Side-chain changes in a minibinder directed at sulfur reduction protein DsrE

The binder covered a largely hydrophobic surface of the sulfur reduction protein DsrE, from the Terrabacteria group, where a helix lies beside strands from the two ends of the chain. Arginines border this patch, and the C-terminal strand offers backbone groups for hydrogen bonding. All structures and binding effects described here were computed, not measured, and may be mistaken.

Target sequence: MDSQRVKIAFLIITDDVQRATPGLVMATRLKVNRGADVRVLFFGPGVKLASSGAIDEQLTAMREAGLVPTACTANADQYGVRAEIDSRPIERLAAGAEVAAYATEGYTVLSF

Starting binder, 63 residues: SEQIEELFEILEEILEMAKEFDVGFTISPSSLEFIKKENPELYEMIMQYKKEFDEREAKKKKN

Initially, the binder's first helix laid Leu7, Ile10, Leu11, Ile14 and Met17 across the patch, while its Glu6, Glu9 and Glu13 formed salt bridges with target Arg34. The following loop ran along the target's C-terminal strand and into the binder's second helix. Each design made one change to the current lead, beginning with this sequence.

Design 1. Predicted affinity after Ser31→Ile stood below that of the current lead. In the second helix, serine had only grazed target Tyr107, Thr108 and Val109. Isoleucine settled against Thr108, but binder Leu7 lost that same partner amid a wider reshuffling of contacts, suggesting that the branched hydrocarbon disturbed the seating of the first helix.

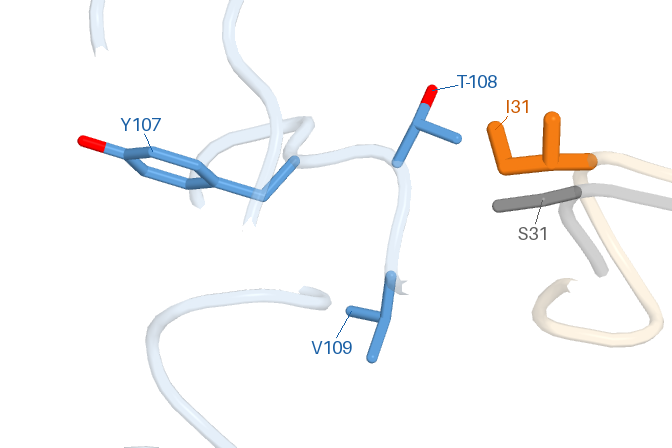
Ser31→Ile near target Tyr107, Thr108 and Val109, with the old side chain gray, the new one orange and target residues blue. The close-ups each come from a single predicted structure, whose polar contacts are dashed; the discussion ignores those that don't recur across predictions.

Design 2. According to the prediction, Thr26→Ser made the binder no better or worse at holding the target. Both residues joined the loop to target Ser111 through a hydrogen bond between backbones, which presumably had no need of threonine's methyl group.

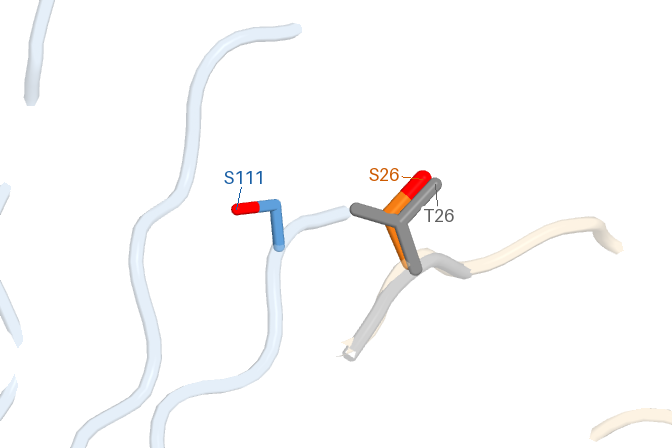
Thr26→Ser beside target Ser111.

Design 3. For Leu7→Ser, the computed verdict was a loss. Leucine had reached from the first helix to target Val6 and Thr108, whereas serine reached only Val6, and several contacts elsewhere shifted. A small polar side chain probably covered this part of the surface too poorly.

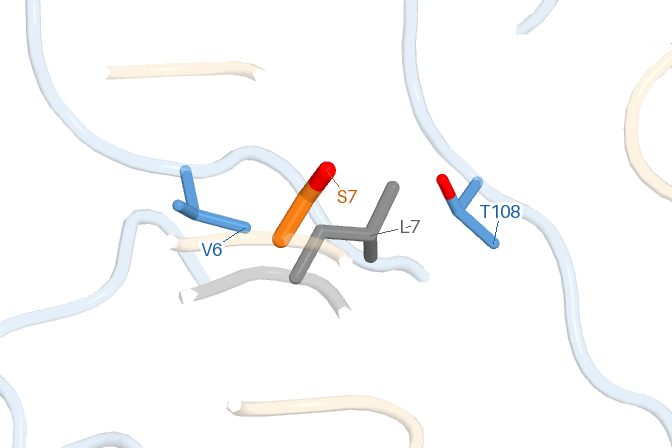
Leu7→Ser with target Val6 and Thr108.

Design 4. Modelled affinity after Leu11→Phe fell short of the current lead's. This first-helix position exchanged target Leu110 for Thr108, which binder Leu7 relinquished. Binder Ile14 also left target Phe10 and Met26 for Leu30. The ring apparently upset the hydrophobic packing, and new contacts with target Arg29 did not compensate.

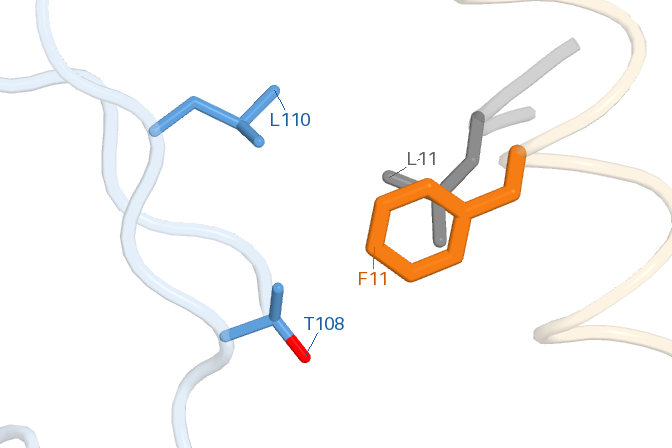
Leu11→Phe with target Thr108 and Leu110.

Design 5. Leu7→Glu was predicted to weaken the binder's hold. Glutamate still touched target Val6 and replaced the packing against Thr108 with a hydrogen bond. Partly burying a charge may have cost more than that bond returned. Together with the serine result, this pointed to a hydrophobic preference at position 7.

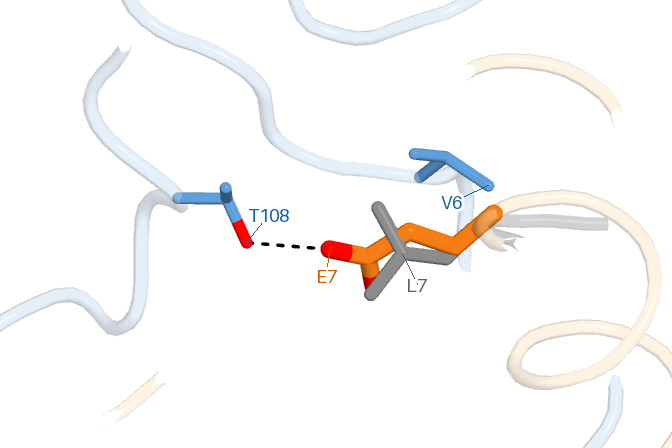
Leu7→Glu beside target Val6 and Thr108.

Design 6. Phe25→Val was assessed as a loss in predicted binding. This loop residue lay against target Leu110 and Phe112 both before and after, so its partners alone did not explain the result. Valine plausibly buried less of them than the broad aromatic ring had.

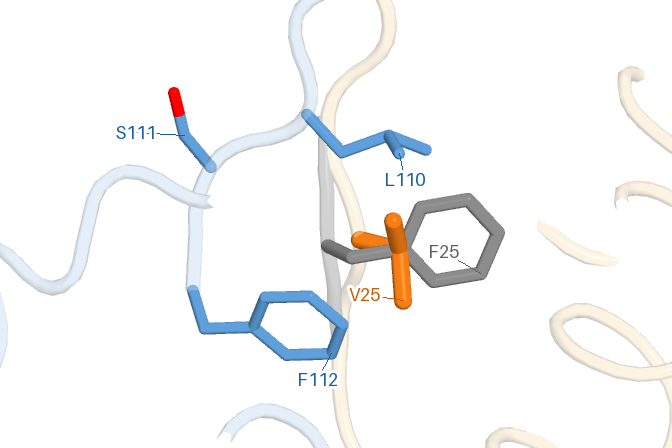
Phe25→Val with target Leu110, Ser111 and Phe112.

Design 7. Expected affinity after Glu9→Asp was level with that of the current lead. The shorter acid gave up the salt bridge from this first-helix position to target Arg34. That bridge seemed dispensable, perhaps because binder Glu6 and Glu13 engaged the same arginine.

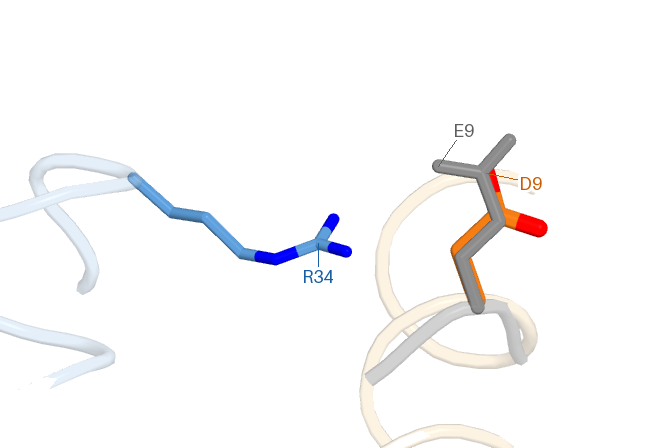
Glu9→Asp near target Arg34.

Design 8. In the prediction, Gln3→Phe left the binder's hold about the same. Near the start of the first helix, phenylalanine kept glutamine's packing against target Gln4, Arg5 and Val6 but lacked its hydrogen bond to the Arg5 backbone. Contacts farther along the helix were both gained and lost, and the effects may have cancelled.

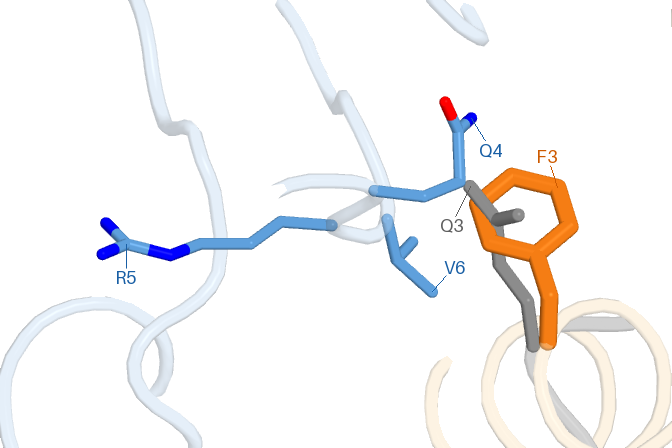
Gln3→Phe with target Gln4, Arg5 and Val6.

Design 9. The computed verdict on Thr26→Glu was neutral. The main-chain hydrogen bond to target Ser111 survived a longer, charged side chain, as it had survived serine. This loop position therefore appeared to contribute chiefly through its backbone.

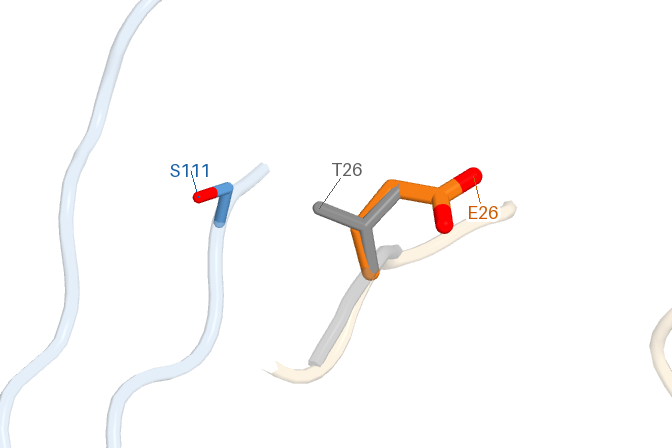
Thr26→Glu beside target Ser111.

Design 10. Predicted affinity after Glu9→Gly stood far below that of the current lead. The salt bridge to target Arg34 disappeared, but aspartate had lost it without penalty, so the contacts could not account for the drop. More likely, glycine's flexibility destabilized the helix that carried much of the interface.

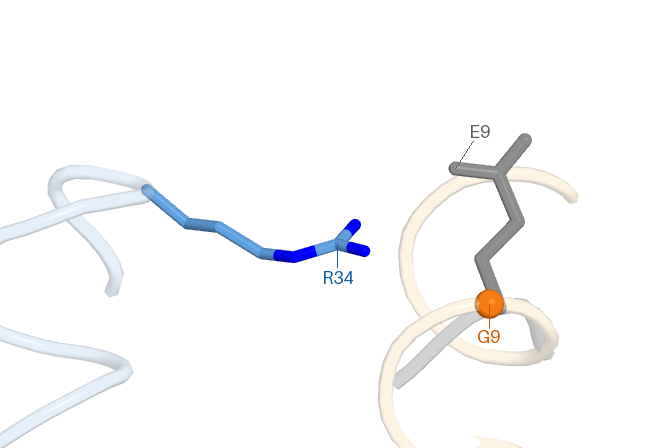
Glu9→Gly near target Arg34.

Design 11. Gly24→Tyr was predicted neither to tighten nor to loosen the binder's hold. Glycine had sat in the loop at the fringe of target Arg19 and Phe112. With tyrosine came a backbone hydrogen bond to Arg19, but the ring found no surface to rest on, which may explain the lack of benefit. The starting sequence remained the current lead.

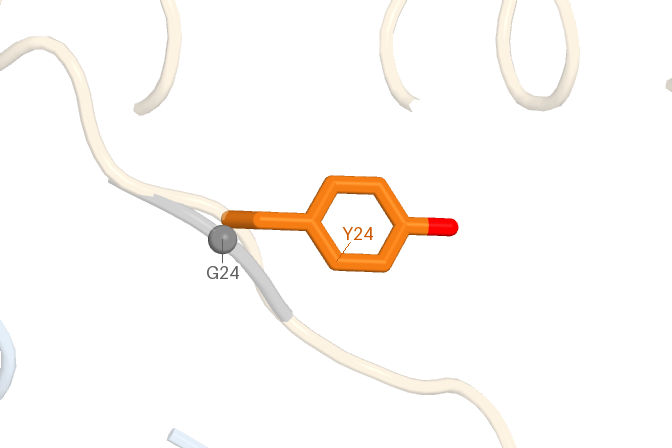
Gly24→Tyr, with no target residue near enough to be drawn.

Design 12. For Gln3→Leu, the computed verdict was a gain, and this design became the current lead. Leucine retained the packing against target Gln4, Arg5 and Val6 while giving up the hydrogen bond to the Arg5 backbone. No new contact explained the gain, although a compact nonpolar side chain may have fitted better against the valine and the aliphatic portions of its neighbours.

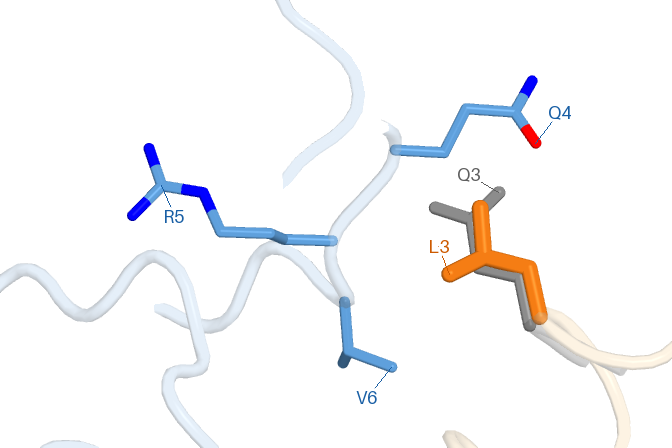
Gln3→Leu with target Gln4, Arg5 and Val6.

Design 13. Modelled affinity after Phe25→Tyr rose above that of the current lead, and the change was carried forward with Leu3. The ring stayed against target Leu110 and Phe112, while binder Ile27 lost contact with Leu110. The contacts left the gain unexplained; possibly the hydroxyl suited a solvent-facing edge while the ring preserved the coverage that valine had lacked.

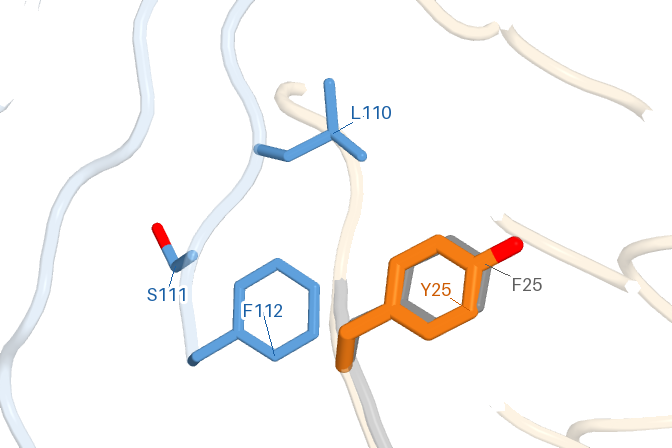
Phe25→Tyr with target Leu110, Ser111 and Phe112.

Design 14. According to the prediction, Leu3→Phe made the binder worse at holding the target, so leucine was retained. Both residues touched target Gln4, Arg5 and Val6, suggesting a difference in shape or fit. The result agreed with the earlier comparison, in which phenylalanine had merely matched glutamine.

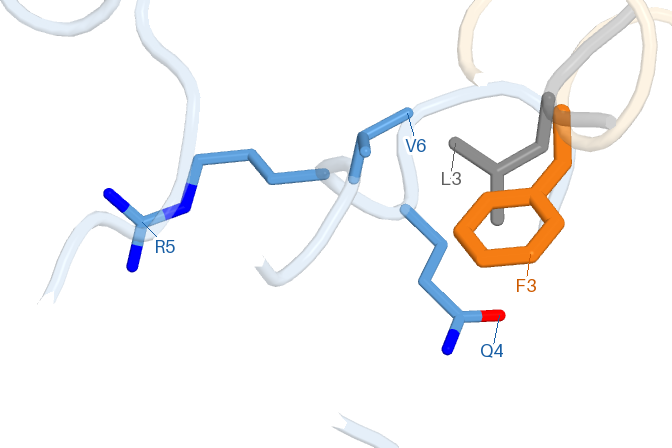
Leu3→Phe beside target Gln4, Arg5 and Val6.

Design 15. Ser31→Asn was assessed as a gain in predicted binding and was incorporated into the current lead. Serine by then rested against target Thr108. Asparagine preserved that contact and added a hydrogen bond to the backbone of target Val109. Its amide probably helped fasten the second helix to the strand, through a bond that isoleucine's side chain could not offer.

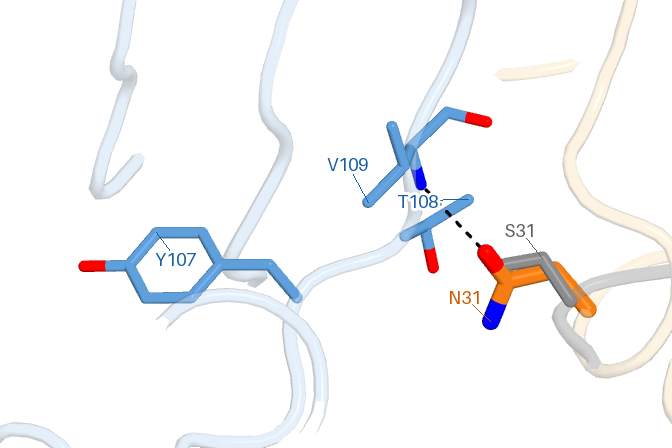
Ser31→Asn with target Tyr107, Thr108 and Val109.

Design 16. Expected affinity after Ile14→Val matched that of the current lead, which kept isoleucine. The shorter residue in the first helix still reached target Leu110 but no longer Phe10 or Met26. Binder Ile27 regained its contact with Leu110, perhaps offsetting the loss.

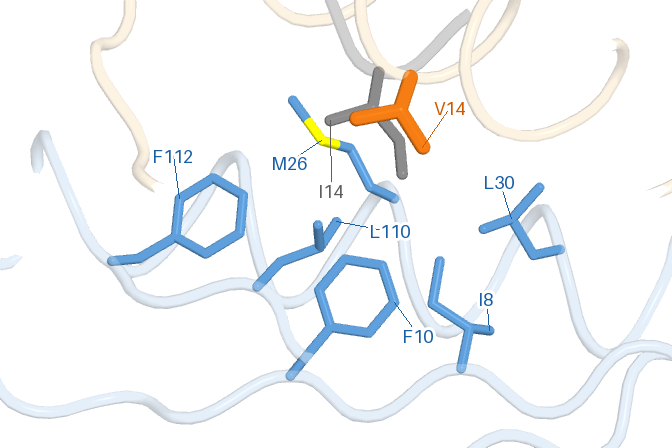
Ile14→Val among target Ile8, Phe10, Met26, Leu30, Leu110 and Phe112.

Design 17. Leu3→Thr was predicted to leave the binder's hold essentially unchanged, and was not adopted. Threonine stayed against target Val6 and traded the packing against Gln4 and Arg5 for a hydrogen bond to the Gln4 backbone. A compact, branched shape may thus have mattered more here than hydrophobicity alone.

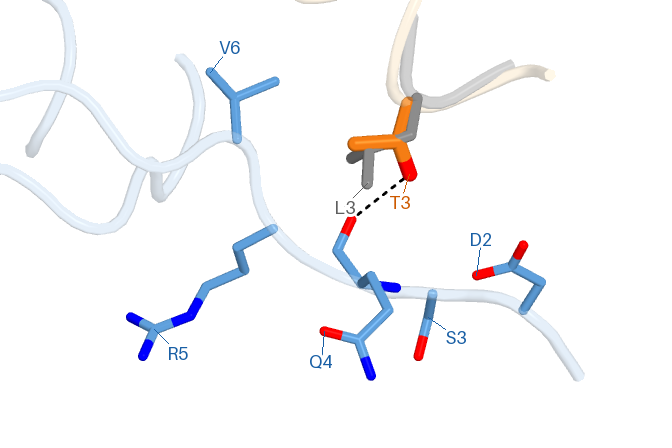
Leu3→Thr beside the target segment from Asp2 to Val6.

The best design overall was design 15, which combined Gln3→Leu, Phe25→Tyr and Ser31→Asn. It was predicted to bind far better than the starting sequence, and its interface was modelled with confidence.

Final binder: SELIEELFEILEEILEMAKEFDVGYTISPSNLEFIKKENPELYEMIMQYKKEFDEREAKKKKN

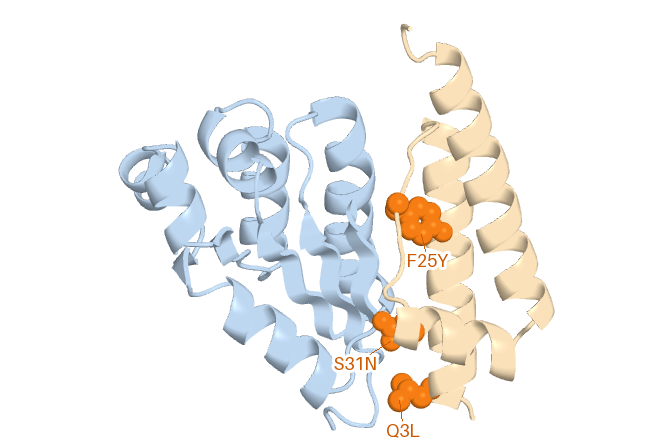
The final complex, with the target pale blue, the binder pale orange and side chains that differ from the start shown as orange spheres.

Taken together, the predictions favored a binder whose first helix presented a hydrophobic face, built on Leu7, Ile10, Ile14 and Met17, to target Val6, Met26, Leu30 and Leu110, with acids alongside for target Arg34. Leucine was preferred at binder positions 7 and 11, leucine or threonine suited position 3, and isoleucine or valine served at 14. Along the target's C-terminal strand, the favored arrangement had an aromatic residue at binder position 25, preferably tyrosine, backbone hydrogen bonds from positions 26 and 28, and asparagine at 31. The choices to avoid, on these predictions, were a small polar or acidic residue at 7, phenylalanine in place of leucine at 3 or 11, valine at 25, isoleucine at 31 and, above all, glycine within the helix at position 9.